Reading the interface between a minibinder and a cupin domain

The binder covers a patch of loops and strands on a cupin domain-containing protein from Bacteroidota, a surface that mixes histidines and prolines with lysines and hydrophobic side chains. The binder has 87 residues, forming three helices and a short tail. All structures and effects here come from computer predictions of the interface, not from measurement.

Target sequence: MQIKIHDIEWKTGKVKGFLAKELLNLENGSLKLISAEPGNSYPMHTHPDKTEFAYVLEGHPQFKIGSSTYESSPGDCFIFPQKEHHAIINHTGGNCLMLIGAIKSV

Starting binder: SLAELYELALDKLTEEVLPILEKVVEEEGEDISPAMLERMARSAAEKEMREMLANVGITSANFDPKAIEEKREEIEQMLLAMLDGQV

Modelled complex:
Amino acid sequence: MQIKIHDIEWKTGKVKGFLAKELLNLENGSLKLISAEPGNSYPMHTHPDKTEFAYVLEGHPQFKIGSSTYESSPGDCFIFPQKEHHAIINHTGGNCLMLIGAIKSV
Amino acid sequence: SLAELYELALDKLTEEVLPILEKVVEEEGEDISPAMLERMARSAAEKEMREMLANVGITSANFDPKAIEEKREEIEQMLLAMLDGQV
């Protein structure tokens, strides 16, 4: 099965400035393309039932994971372990683009 | 309202925790009722919510209506992130 990104519409959610294309939505995991518009942040939160990972495609989003803060560049990969608090911040003037994957624990 | 948003987020957390507890109980061979599992899941979700509130500066040491009002927008955004589920 081939999934063509141009066949998927950008969707807004409850967090301002973060848009998503759902590439894979499986029972045990997911993969999304996430666009973070300039000056917007995804607030600190956690997931009890999954581990997420982020792969930076474009831009320099800042990641907060637990008590640590990380700057990033395209090609960087981050893990948000199950139950670990995390946030994504685009404090820059350009768009940030990333893949967000998740693996469910149950 | 903030109270309604909190309850929606707590319900979502409870639903996410419940299958984790069900698996643990099954693996340990314990005979725990569905009603008890639901109460355990909600208790675990409440603990998780307290940890999230601490990340925006609301702890048991400063838990009062004035502190909550000063952080209202921040708490709302945190709860919306939990309900959003995109990241």

Each mutant is built on the running best, initially the starting binder, and compared with it. Mutations always refer to the binder.

Problem: Tail residue Gln86 touches target Ala20, and its backbone hydrogen-bonds to target Tyr42. What does Q86Y do?

Solution: Predicted affinity is about the same, so Gln86 stays. Tyrosine reaches the backbone of target Lys11 and Thr12, but binder Val87 loses target Ile34, so gains and losses may cancel.

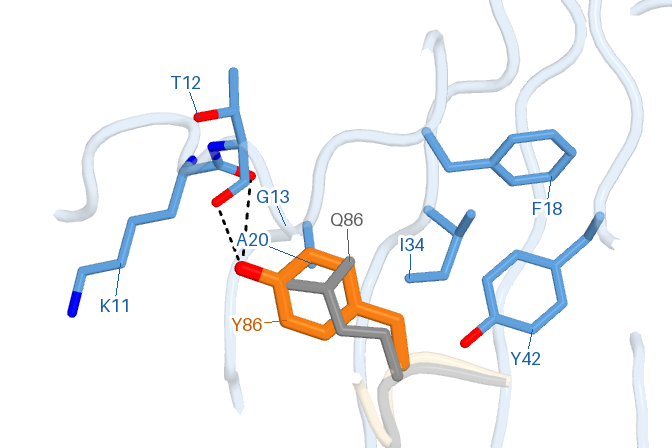
Q86Y near target Lys11, Thr12, Ala20 and Tyr42, with the old side chain gray, the new one orange and target residues blue. Each close-up shows one of several predicted models, with close polar atoms joined by dashes; the description keeps to bonds found in a majority of the models.

Problem: Tail residue Asp84 hydrogen-bonds to target Tyr42 and the Lys14 backbone, and touches Val15. How does the longer acid of D84E fare?

Solution: It ties in silico and is not kept. Glutamate gives up target Val15 but preserves the hydrogen bonds, which may matter more than length.

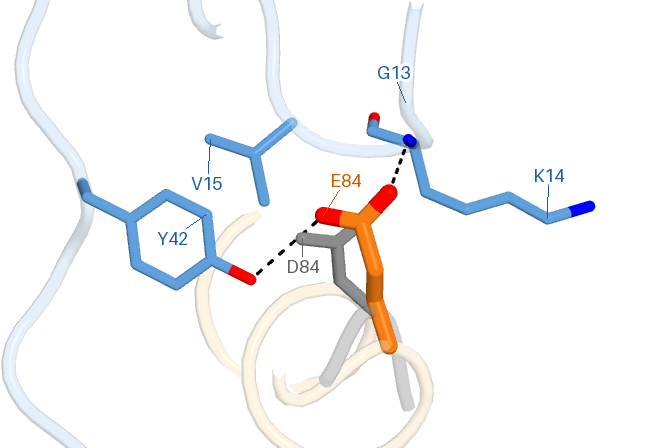
D84E beside target Gly13, Lys14, Val15 and Tyr42.

Problem: Met82, in helix 3, only grazes target His45. What follows from M82Q?

Solution: This mutation is expected to enhance affinity and joins the running best. Glutamine hydrogen-bonds to the backbone of target Thr46, probably satisfying a polar group that methionine serves poorly.

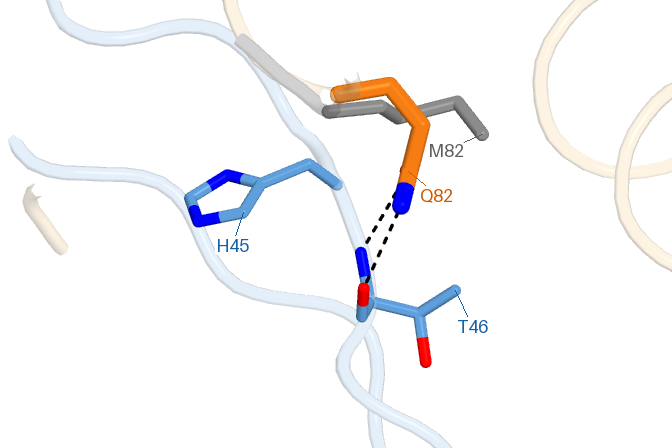
M82Q beside target His45 and Thr46.

Problem: In helix 3, Gln77 and Met78 skim target Pro43, Met78 also skims Met44, and Leu80 meets target Lys14. What about Q77A+M78W+L80Y?

Solution: The mutant underperforms in silico and is dropped. Ala77 settles against target Pro43, while the larger rings find no new partners. The contacts do not explain the decline.

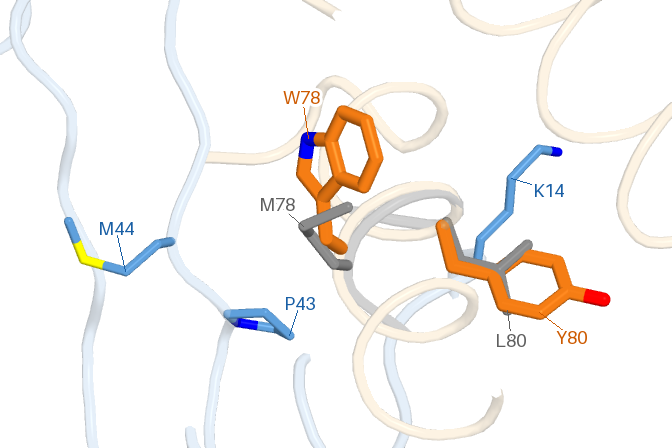
L80Y and M78W near target Lys14, Pro43 and Met44.

Problem: In helix 2, Glu48 hydrogen-bonds to target His85, and Asn55 brushes target Met44 and His85. How does E48D+N55Y compare?

Solution: Affinity is expected to rise, and both mutations carry forward. Asp48 touches target Thr46 and bonds to His85 through its backbone, while Tyr55 lies against target Met44, Gly66 and His85. The ring plausibly covers surface that asparagine left open, though neither mutation is tested alone.

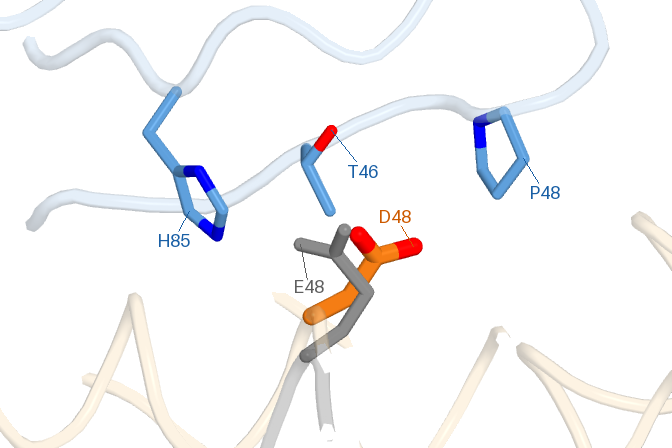
E48D near target Thr46, Pro48 and His85.

Problem: Val17, in helix 1, touches target Pro48. Gln86 touches target Ala20 and Tyr42, with backbone bonds to Lys32 and Tyr42. What does V17W+Q86N bring?

Solution: The pair outperforms in silico and becomes the running best. Trp17 spans target Pro48 and Lys83, and the Asn86 side chain hydrogen-bonds to target Lys32. Either could help, since a broad ring suits proline and lysine's hydrocarbon stem, and an amide can accept a bond from lysine.

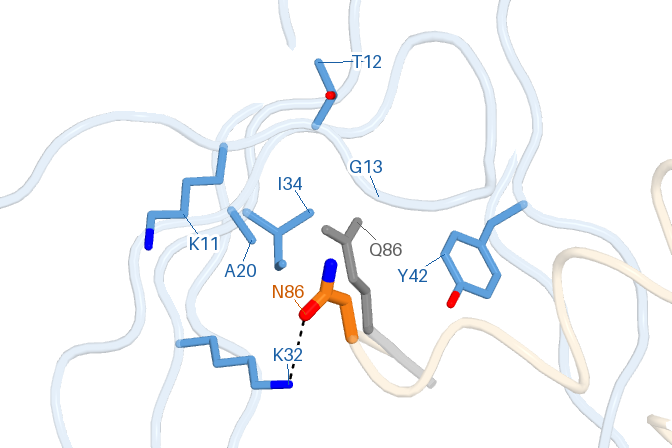
Q86N near target Ala20, Lys32 and Tyr42.

Problem: Ile20, in helix 1, meets target Pro48, Asp49 and Val106. Met78 touches target Pro43, and Ala81 sits against target Tyr42, Pro43 and His45. What happens with I20V+M78W+A81Y?

Solution: It is expected to reduce affinity sharply and is discarded. The binder can no longer be placed reliably, so its contacts cannot be read. Crowding at the snug Ala81 site is one plausible cause.

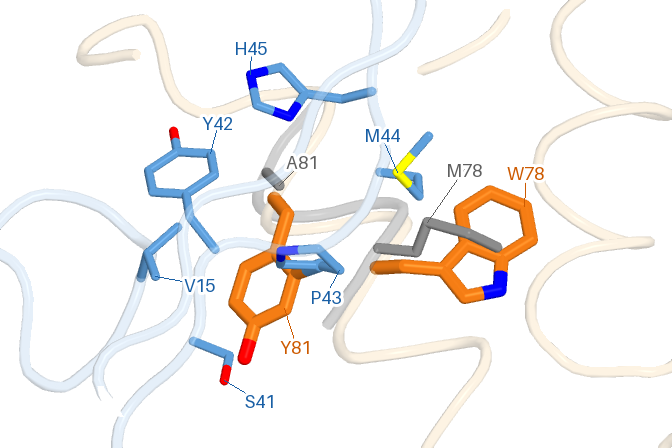
A81Y and M78W near target Tyr42, Pro43, Met44 and His45.

Problem: Tyr55 covers target Met44 and His85, Gln82 bonds to the target Thr46 backbone, and Asn86 bonds to target Lys32. How does Y55A+Q82M+N86Q perform?

Solution: Predicted affinity falls, and the running best stands. Ala55 cannot reach target His85, Met82 loses the hydrogen bond, and Gln86 holds target Lys32 through its backbone instead. Any of these could contribute.

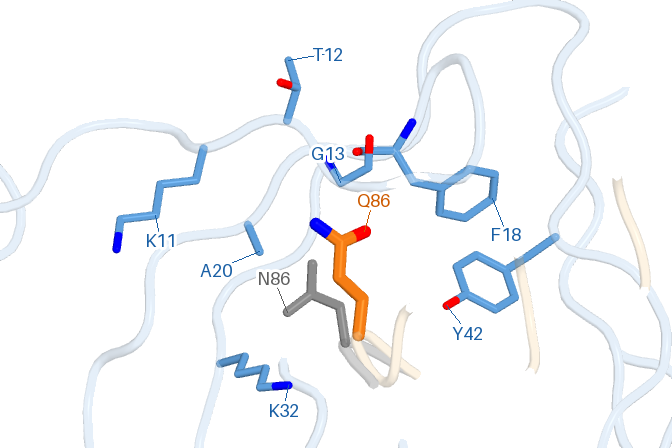
N86Q near target Ala20, Lys32 and Tyr42.

Problem: Leu21, in helix 1, has no lasting contact with the target. Does L21V matter?

Solution: The prediction hardly moves, and leucine remains. Valine also stays clear of the target, which likely explains the indifference.

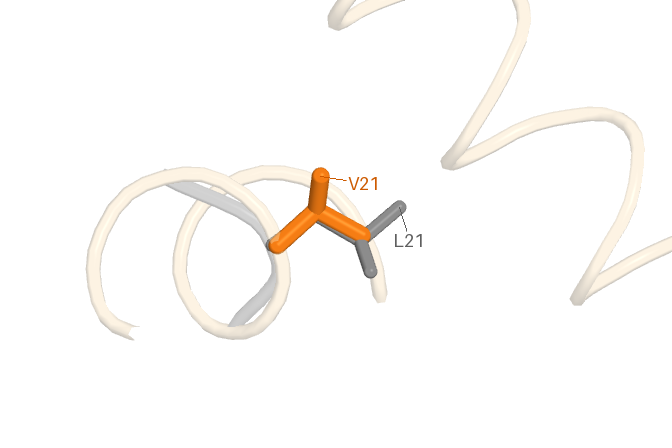
L21V, with no target residue close enough to draw.

Problem: Trp17 spans target Pro48 and Lys83, while Gln82 touches target His45 and bonds to the Thr46 backbone. What is the effect of W17V+Q82M?

Solution: These reversions are expected to reduce affinity and are not kept. Val17 loses target Lys83, and Met82 merely brushes target His45. This fits the earlier gain from Gln82 but does not isolate the value of Trp17.

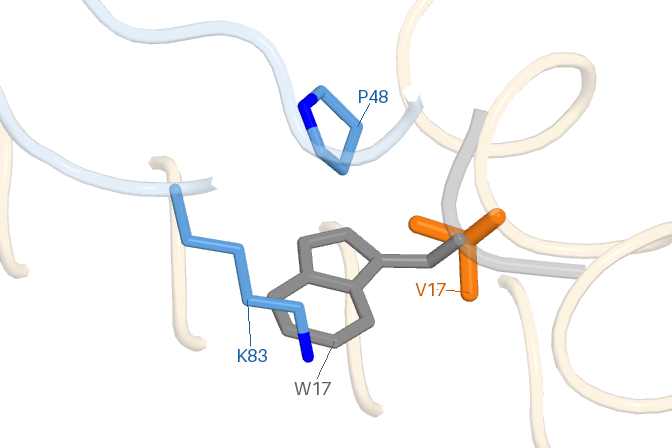
W17V beside target Pro48 and Lys83.

Problem: Glu51, in helix 2, rests against target His85. What does E51Y change?

Solution: The mutant draws level in silico, so Glu51 stays. Tyrosine adds target Met44 and a bond to the Gly66 backbone, but binder Tyr55 loses target His85. The two rings may be competing for one patch.

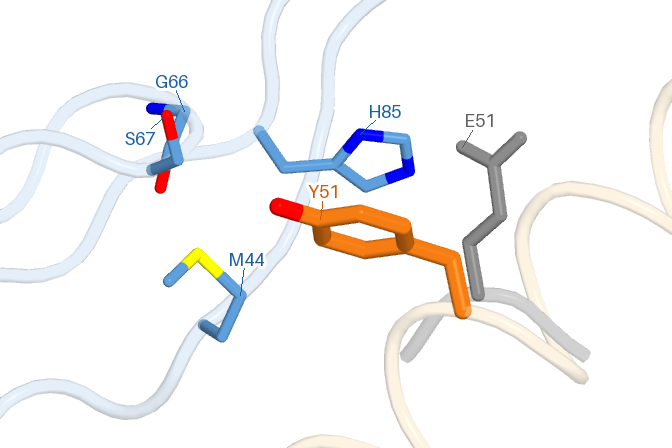
E51Y near target Met44, Gly66 and His85.

Problem: Glu16, in helix 1, touches target Pro48 and the like-charged Asp49. Asp84 bonds to target Tyr42 and the Lys14 backbone. How does E16D+D84N fare?

Solution: It underperforms in silico and is set aside. Asp16 still faces the like charge and Asn84 keeps the hydrogen bonds, but binder Asn86 loses target Ala20 and Lys32. Removing an acid near target Lys14 may unsettle the tail, although E16D could share the blame.

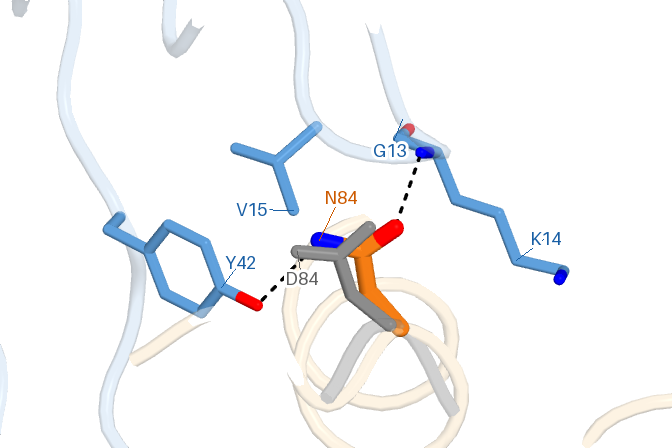
D84N beside target Gly13, Lys14, Val15 and Tyr42.

Problem: Leu13, in helix 1, touches target Pro48, and Met52, in helix 2, touches target His45 and His85. What comes of L13D+M52F?

Solution: Lower affinity is predicted, and neither mutation is kept. Asp13 still meets target Pro48, and Phe52 adds target Thr46, while binder Gln82 loses target His45. A charge against proline may be unfavorable, or the rigid ring may disturb its neighbors.

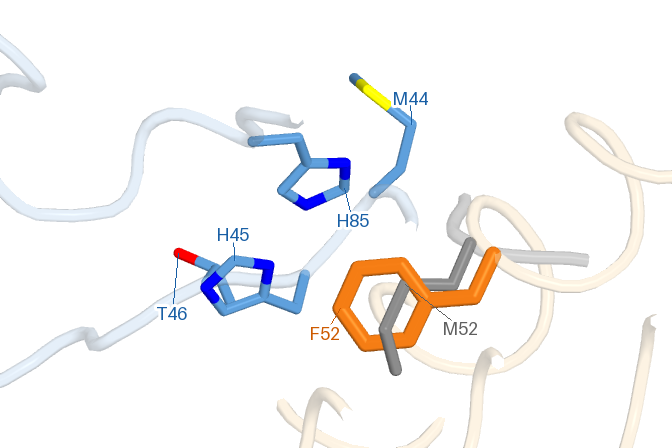
M52F near target His45, Thr46 and His85.

Problem: Asp84 bonds to target Lys14 and Tyr42. The terminal Val87 nestles among target Ile34, Tyr42, His45 and Ile88, with backbone bonds to Tyr42, His45 and His47. What does D84F+V87A do?

Solution: The mutant underperforms by a wide margin in silico and is dropped. Phe84 touches only target Lys14 and Ala87 only target Tyr42, and their hydrogen bonds vanish. The tail seems to lose its anchoring, though the damage cannot be divided between the mutations.

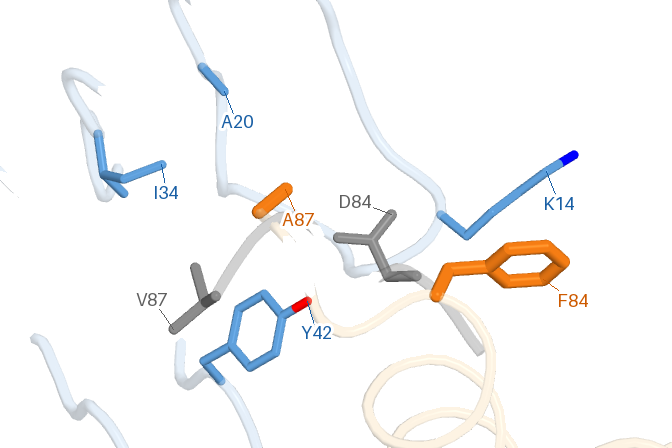
V87A and D84F near target Lys14, Ile34 and Tyr42, with the old binder superimposed on the new pose.

Problem: Ile20 meets target Pro48, Asp49 and Val106, Met78 meets target Pro43, and Leu80 meets target Lys14. How does I20V+M78F+L80F compare?

Solution: No real change in affinity is expected, and the running best holds. Val20 gives up target Val106, which binder Lys23 picks up, and the rings add little. Tolerance of Val20 here points toward M78W or A81Y as the trouble in I20V+M78W+A81Y.

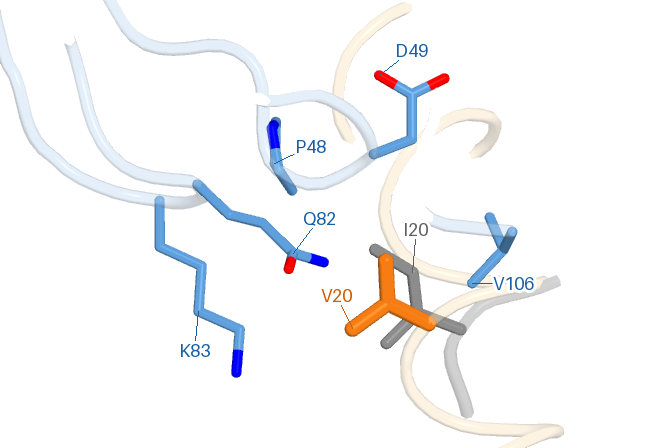
I20V near target Pro48, Asp49 and Val106.

Problem: Glu16 lies against target Pro48 and close to the negative Asp49. What happens when E16Q removes its charge?

Solution: The result is a tie in silico, and Glu16 stays. Glutamine keeps the same contacts without the repulsion, suggesting that the like charges cost little.

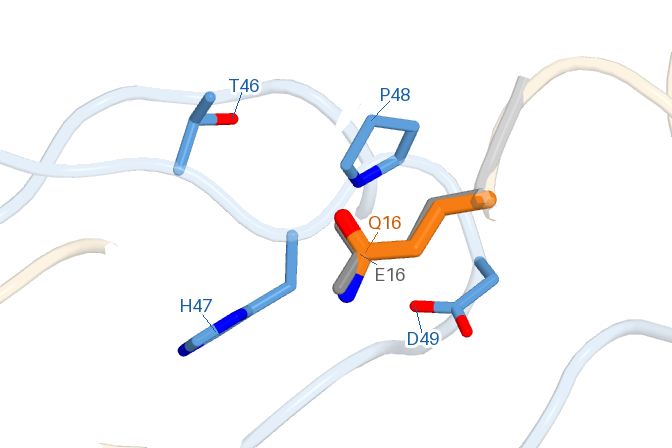
E16Q beside target Pro48 and Asp49.

Problem: Leu80 leans on target Lys14. What does L80M offer?

Solution: Predicted affinity holds steady, so leucine is retained. Methionine makes the same contact, and either flexible or branched hydrophobic chains seem adequate beside the lysine's stem.

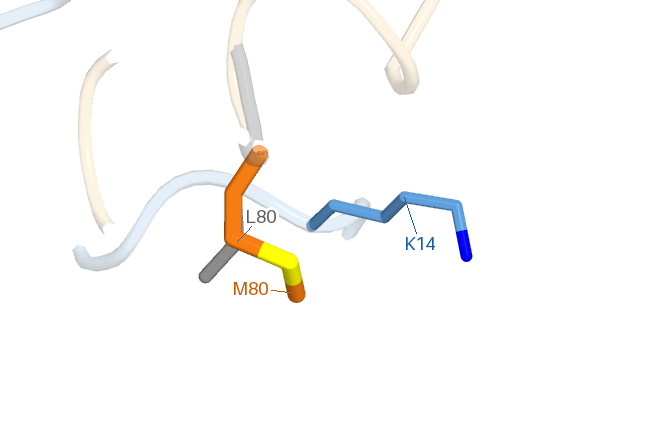
L80M beside target Lys14.

Problem: Ile20 touches target Pro48, Asp49 and Val106, Val24 in helix 1 has no stable partner on the target, and the Gly85 backbone bonds to target Lys32. What about I20V+V24E+G85D?

Solution: The trio is expected to enhance affinity and becomes the running best. Glu24 forms a salt bridge with target Lys83, Asp85 keeps the backbone bond, and Val20 loses target Pro48. Binder Lys23 now reaches target Val106 and the Ser105 backbone. Acids near the target's lysines are a plausible source of the gain, but no mutation is isolated.

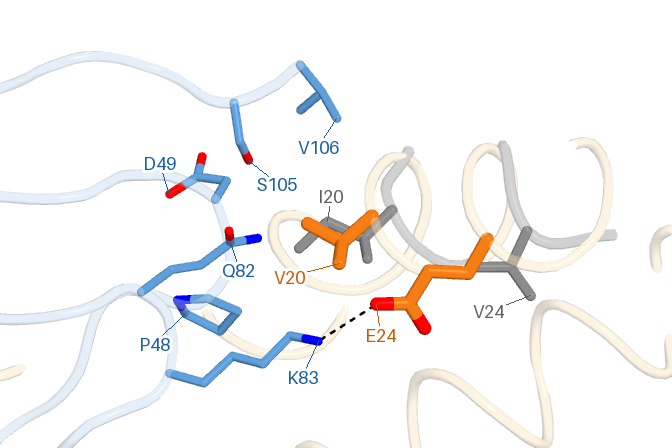
I20V and V24E near target Asp49, Lys83, Ser105 and Val106.

Problem: Leu21 still lacks a steady target contact, now with Val20 beside it. Does L21V matter in this setting?

Solution: Again the mutant performs about equally in silico and is not kept. Binder Val20 regains target Pro48, but Val21 itself remains off the interface.

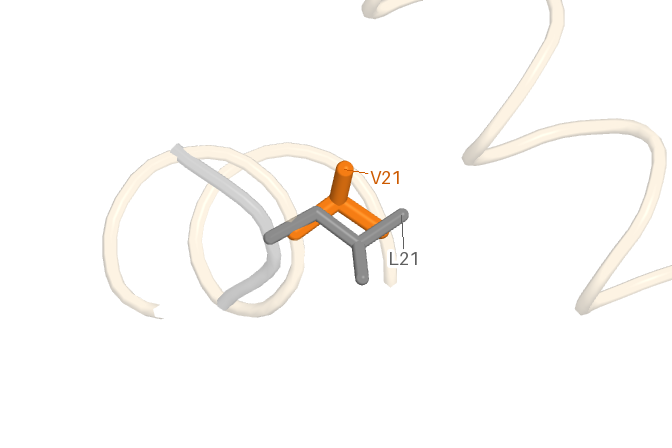
L21V, with no target residue within drawing range.

The best design overall carries V17W+I20V+V24E+E48D+N55Y+M82Q+G85D+Q86N. It far outperforms the starting binder in silico, and its interface is predicted with confidence.

Final binder: SLAELYELALDKLTEEWLPVLEKEVEEEGEDISPAMLERMARSAAEKDMREMLAYVGITSANFDPKAIEEKREEIEQMLLAQLDDNV

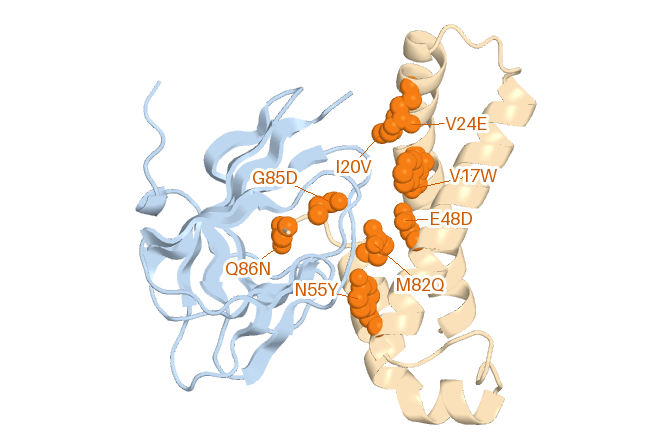
The whole final complex, with the target pale blue, the binder pale orange and side chains that differ from the start as orange spheres.

The predictions favor a binder whose tail is anchored by both hydrogen bonds and hydrophobic contact. That means an acid at binder position 84 for target Lys14 and Tyr42, asparagine at 86 for target Lys32, and valine at 87 among target Tyr42, His45 and Ile88. In helix 3, they favor glutamine at 82 for the target Thr46 backbone, the only gain traced to a single mutation, and a small residue at 81.

Other preferences rest on combined mutations. In helix 2, Asp48 and an aromatic residue at 55 suit the patch around target Thr46, Met44 and His85. In helix 1, hydrophobic Leu13 and Trp17 cover target Pro48, and an acid at 24 pairs with target Lys83.

Binder positions 16, 21, 51 and 80 tolerate some changes without predicted benefit. The predictions argue against stripping the tail of its anchors and returning to methionine at 82, and, less certainly, against tryptophan at 78, bulk at 81 and pairing a charge at 13 with a ring at 52.